# Interface mutations in a nanobody designed against a putative sensory transduction regulator

The starting design is a nanobody (VHH) modeled against a putative sensory transduction regulator from Actinomycetes. All structures and binding effects described here are computed, and none has been tested experimentally.

Target sequence: MSAEAAARAAVERCLAEAGVDFESPSPGSYLVRLPGRRKLATWTWLVVGAHSVKVEAFFCRRPDENHAAFYRWLLEKNARMYGVRFALDPIGDVYLTGHIAHAAVGDDEVDRVLGAVLEYSDDYFNPALELGFGTAIRKEWAWRTSRGESTRNLEAFRHLAEPAE

Starting design: EVQLVESGGGLVQAGGSLRLSCAASGFTISTGNLYWYRQAPGKEREWVAAIDKNGFTIYADSVKGRFTISRDNSKNTVYLQMNSLKPEDTAVYYCNVEKQSRAGYTENYWGQGTQVTVSS

Numbering is sequential along each chain and follows no antibody scheme. Residues belong to the binder unless marked as the target's.

CDR2 lies across a strand surface, with I58 against target D21 to E23, L31 to R33 and W43. Binder Y35, A50 and D52 also surround that tryptophan. CDR3 reaches from target L40 and R61 to a helical region, where Y105 meets target E140, N153, L154 and F157, and binder E107 forms a salt bridge with target R144. Each mutant is built on and compared with the current lead, initially this design.

## CDR2 and the loop at target R61

In D52E/S101Y/T106N/N108R, the original D52 rests on target W43 and the N108 backbone hydrogen-bonds to target N153. S101 grazes target R61, and T106 grazes target F125 and N153. Introducing these mutations is predicted to lower binding sharply. No reliable complex emerges. Larger side chains may crowd CDR3, but their effects cannot be separated.

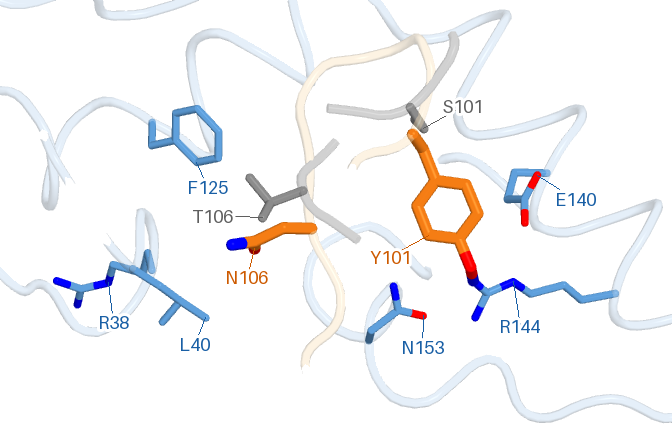
T106N and S101Y near target L40, F125 and N153, with old side chains gray, new ones orange and target residues blue. Each close-up shows one of several predicted models, with close polar atoms joined by dashes; only those that persist from model to model count as bonds in the text.

T31L/K53F/I58G/S101G alters the broadly engaged I58, the peripheral S101 and two positions without steady contacts. With these changes, predicted binding goes down steeply. The nanobody cannot be placed with confidence, plausibly because glycine removes the hydrophobic side chain covering target L31 and W43.

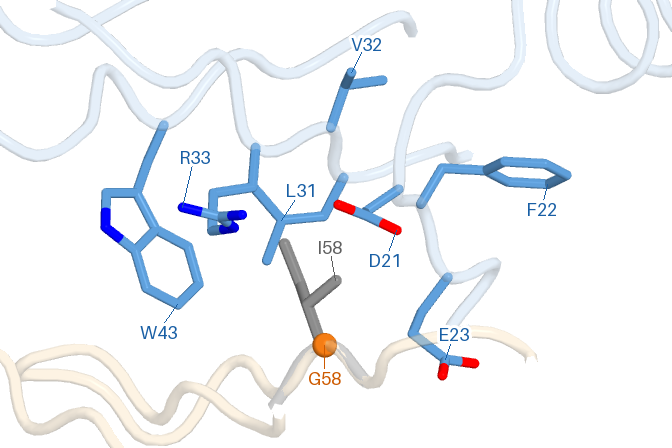
I58G overlaid on the earlier pose, with target D21 to E23, L31 and W43.

F56Y/R102Y changes a ring lying against target P25, L31 and W45, and a residue whose backbone bonds to target R61. The predicted effect on binding is favorable, and this mutant becomes the current lead. Both positions keep their contacts, which leaves the gain unexplained.

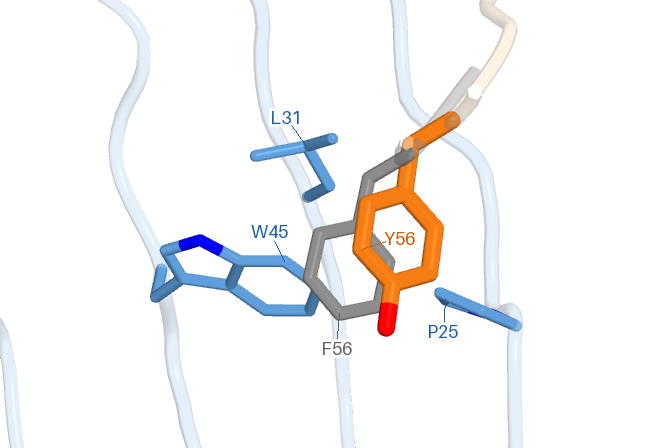
F56Y beside target P25, L31 and W45.

## The strand surface and the helical patch

I58N/E98I/Y105W/N108D changes I58 on the strands and Y105 on the helical patch, along with E98 and N108, which hydrogen-bond to target L40 and N153, respectively. Introducing the set is expected to weaken binding greatly. No dependable pose results. A polar residue at 58 and the loss of E98's bonding group are both possible causes.

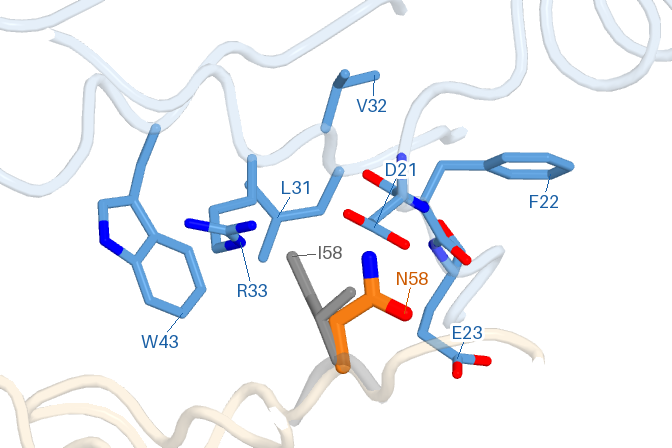
I58N overlaid on the earlier pose, with target F22, L31 and W43.

N33W/I58K replaces an asparagine that only brushes target W43 and the isoleucine seated against it. When both are made, modeled binding falls markedly. The placement is uncertain, but lysine would bring a positive charge near target R33, and tryptophan may be too bulky.

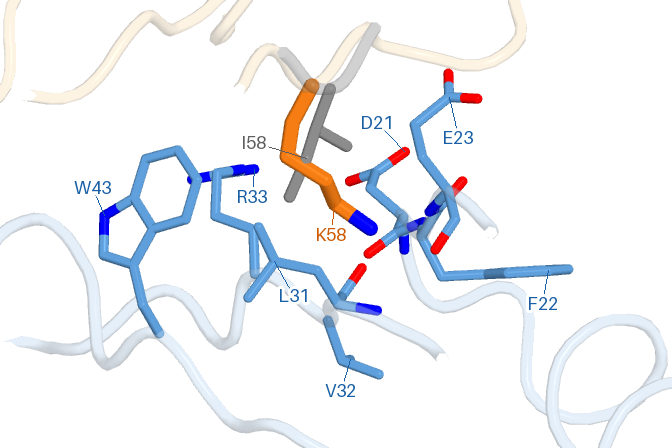
I58K overlaid on the earlier pose, with target D21, E23, R33 and W43.

Y105R/E107G replaces the ring against target L154 and F157 and the glutamate paired with target R144. The computed effect is strongly detrimental, with no trustworthy pose. A likely reason is that the mutant removes a salt bridge while putting a charge on a partly hydrophobic surface.

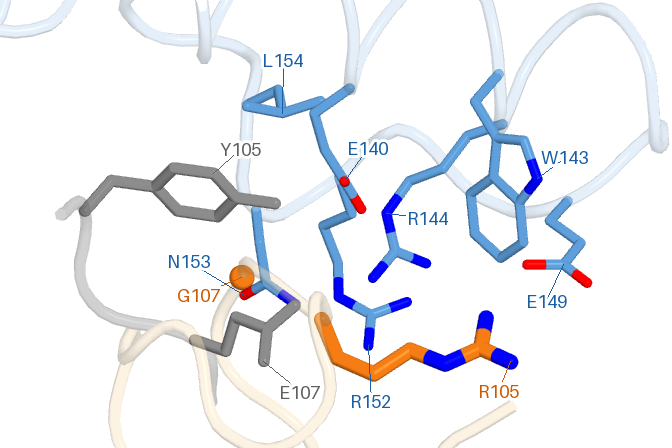
Y105R and E107G overlaid on the earlier pose, with target E140, R144 and L154.

T57N/I58L/Y59E/Y105L alters the packing residues I58 and Y105, together with T57 and Y59, which skim target E23. Introducing these mutations is predicted to reduce binding severely, and the complex is poorly defined. E59 may be repelled by target D21 and E23, or leucine may fit position 58 poorly, but no single mutation can be blamed.

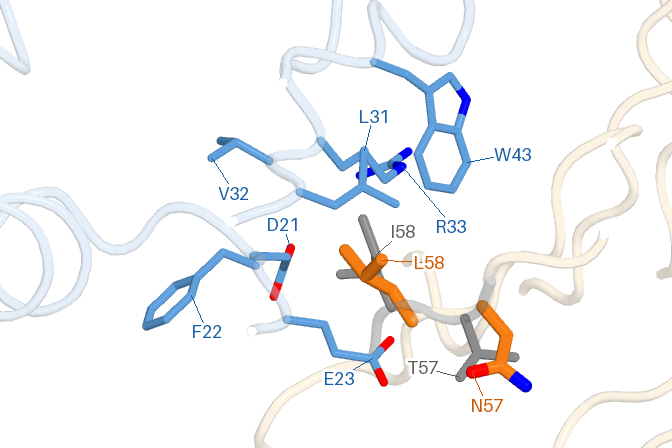
I58L and T57N near target D21, E23 and W43.

## CDR3 near target F125 and the CDR2 margins

T57N/T106G changes two lightly engaged threonines, the first near target E23 and the second near target F125 and N153. With this pair, expected binding drops substantially and no clear pose remains. Such faint contacts do not explain the loss, although glycine may loosen CDR3.

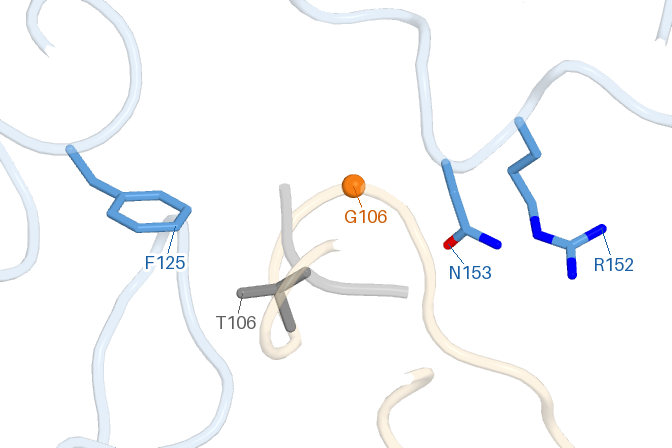
T106G overlaid on the earlier pose, with target F125, R152 and N153.

In I51M/Y102D/Y105E/E107D, the outgoing I51 grazes target W43, Y102 bonds through its backbone to target R61, and binder Y105 and E107 hold the helical patch. The predicted effect is highly unfavorable. The pose is unresolved, but added negative charge near target E140 is probably costly, and the shorter D107 may not reach target R144.

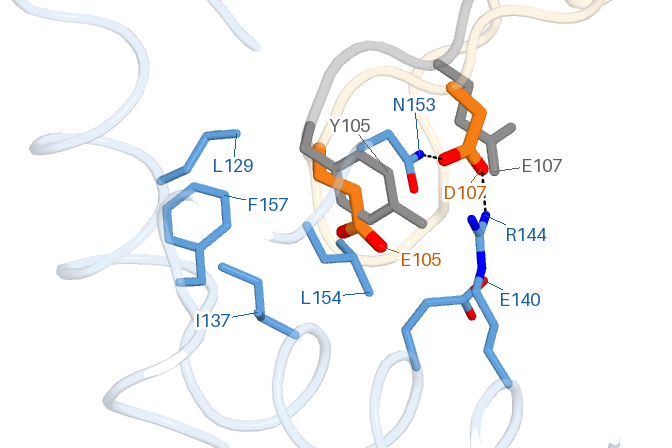
Y105E and E107D near target E140, R144, L154 and F157.

D52S/T57I/G104R/T106D replaces D52 on target W43, the two marginal threonines, and a glycine close to target R61, F125, L129 and F133. Introducing them is expected to lower binding considerably. No convincing complex forms in the model, perhaps because positions 104 and 106 bring charges near hydrophobic target side chains.

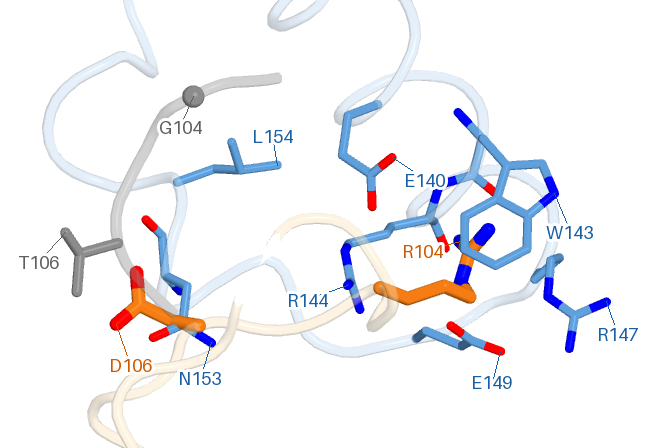
G104R and T106D overlaid on the earlier pose, with target E140, R144 and N153.

I51F/T106Y enlarges two residues with only glancing contacts, I51 at target W43 and T106 at target F125 and N153. When both are made, predicted binding goes up greatly, and the mutant becomes the current lead. Y106 now lies against target K39 and F125. F51 has no steady target contact, D52 loses its packing with target W43, and I58 loses that with target L31 and R33. The new aromatic packing at 106 is the likelier source of the gain, although F51 could act indirectly.

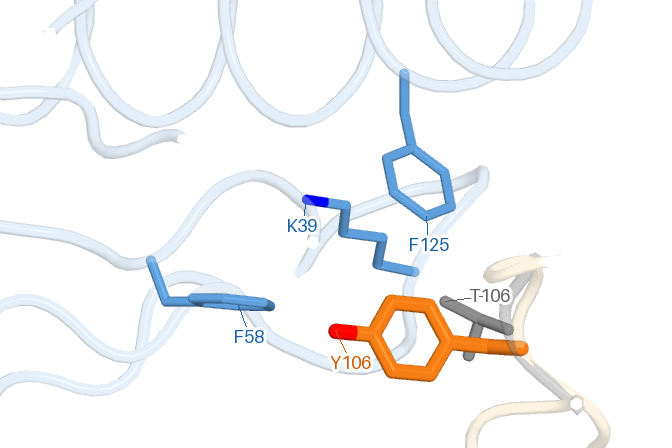
T106Y beside target K39, F58 and F125.

I58Y/Y102Q/G104V/Y106M replaces that new tyrosine, I58 on target D21 to E23 and W43, Y102 at target R61, and G104 near target F125 and L129. The modeled effect on binding is severely detrimental, and the placement becomes unreliable. Extra bulk at 58 or 104, or loss of the ring at 106, could be responsible.

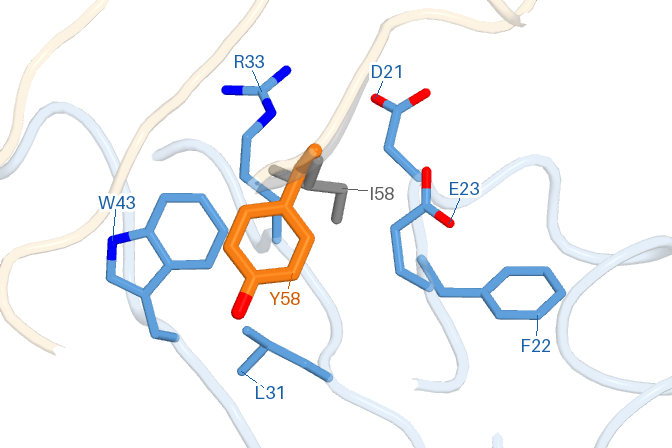
I58Y overlaid on the earlier pose, with target D21, F22, E23 and W43.

## Around target W43 and L154

In Y35E/D52I/Q100Y/Y105L, the outgoing Y35 contacts target L40 and hydrogen-bonds to target W43. D52 and Q100 just reach target L31 and F58, respectively, while Y105 covers the helical patch. Introducing these mutations is predicted to raise binding, and all are carried forward in the current lead.

I52 settles against target L31 and W43. Y100 hydrogen-bonds to target K39 and rests against target K39, F58 and F125, while L105 meets target I137, L154 and F157. E35 makes little contact and Y56 leaves target L31, but new hydrogen bonds join Y37 to target R33, E98 to target W43, and Y106 to the backbone of target L40. Better hydrophobic matching probably outweighs the lost Y35 contacts, though no mutation is tested alone.

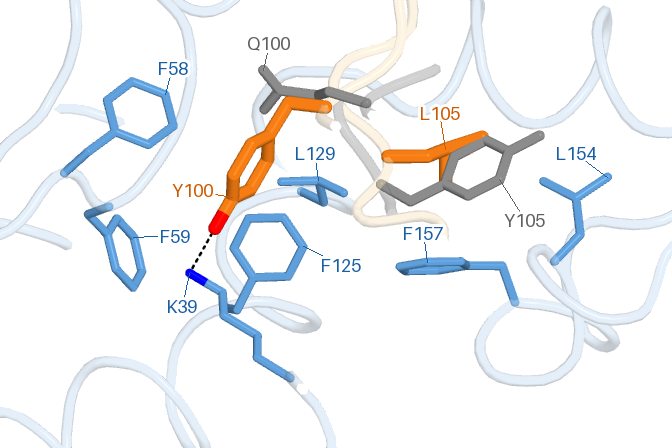
Y105L and Q100Y among target K39, F58, F125, L154 and F157.

E98L/L105S replaces the glutamate bonded to target W43 and the leucine on target I137, L154 and F157. With these changes, computed binding falls steeply and no secure pose is found. Leucine cannot supply the side-chain hydrogen bond, and serine is probably too small and polar for the hydrophobic patch. Either could account for the loss.

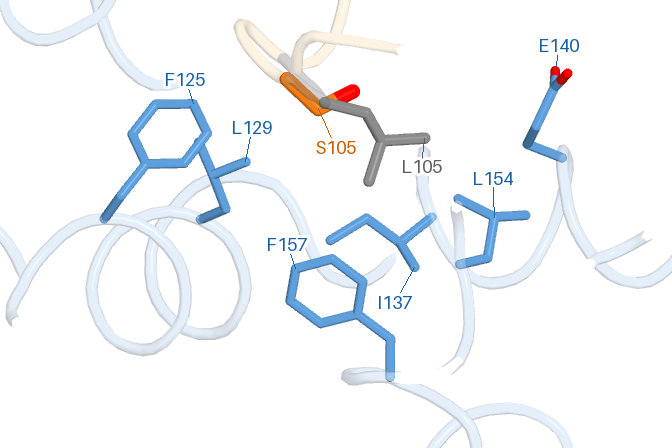
L105S near target I137, L154 and F157.

## The edges at target P25 and R61

Y56R/A103G changes the ring on target P25 and W45 and the alanine on target A136. The predicted effect is strongly unfavorable. R56 contacts target P25 and L31 but leaves target W45, and G103 only skims the surface. I52 loses target L31, and E98 trades its bond to target W43 for one to the backbone of target A41. A new salt bridge between E35 and target R33 apparently fails to offset the lost packing.

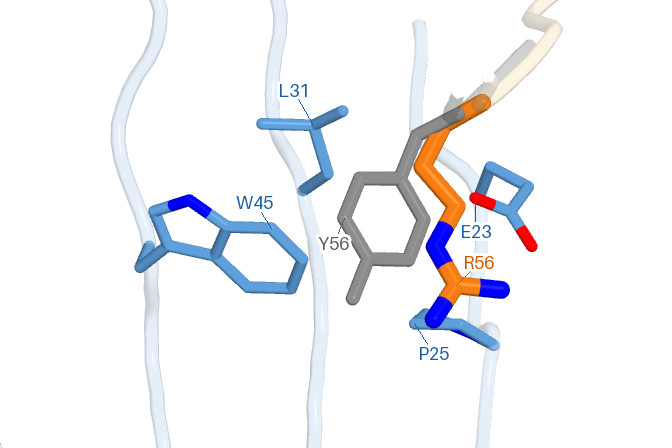
Y56R beside target E23, P25, L31 and W45.

Y56F/Y102R restores the starting residues at the sites touching target P25 and W45 and target R61. Introducing the pair is predicted to leave binding about the same, so the current lead is retained. F56 keeps the same packing, whereas R102 only brushes target R61 and D64. The earlier advantage of the tyrosine pair thus seems to depend on the surrounding sequence.

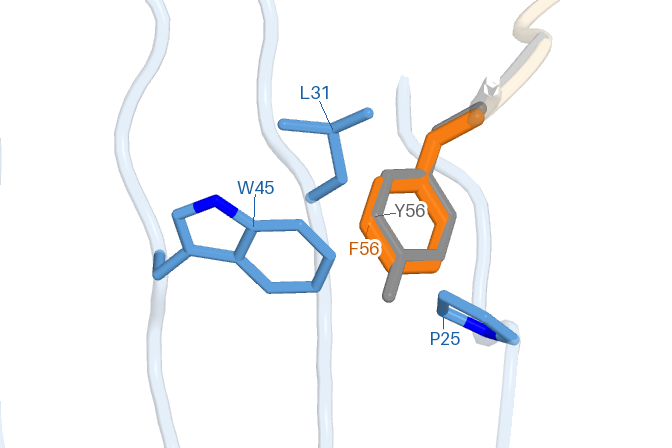
Y56F beside target P25, L31 and W45.

## The whole interface

The best design carries Y35E/I51F/D52I/F56Y/Q100Y/R102Y/Y105L/T106Y. Its interface is modeled with confidence, and it is predicted to bind far better than the starting design.

Final design: EVQLVESGGGLVQAGGSLRLSCAASGFTISTGNLEWYRQAPGKEREWVAAFIKNGYTIYADSVKGRFTISRDNSKNTVYLQMNSLKPEDTAVYYCNVEKYSYAGLYENYWGQGTQVTVSS

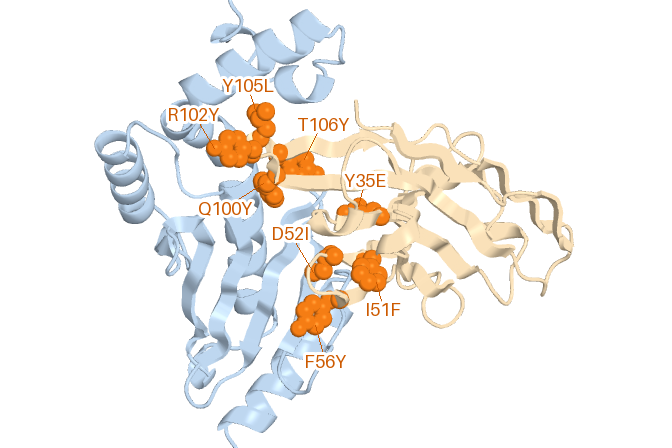
The final complex, with the target pale blue, the binder pale orange and side chains that differ from the start as orange spheres.

On the strand surface, the predictions favor aliphatic side chains at 52 and 58 against target L31 and W43, and either phenylalanine or tyrosine at 56 against target P25 and W45. In CDR3, they favor tyrosines at 100 and 106 around target K39 and F125, and a hydrophobic residue such as leucine at 105 against target I137, L154 and F157. Polar contacts frame this packing: Y37 with target R33, E98 with target W43, E107 with target R144, and the N108 backbone with target R152 and N153.

The predictions disfavor replacing I58, placing charged or small polar residues at 105, making 98 hydrophobic, enlarging G104, and adding glycines to CDR3. Because every mutant combines several mutations, these preferences are inferred from patterns across the mutants.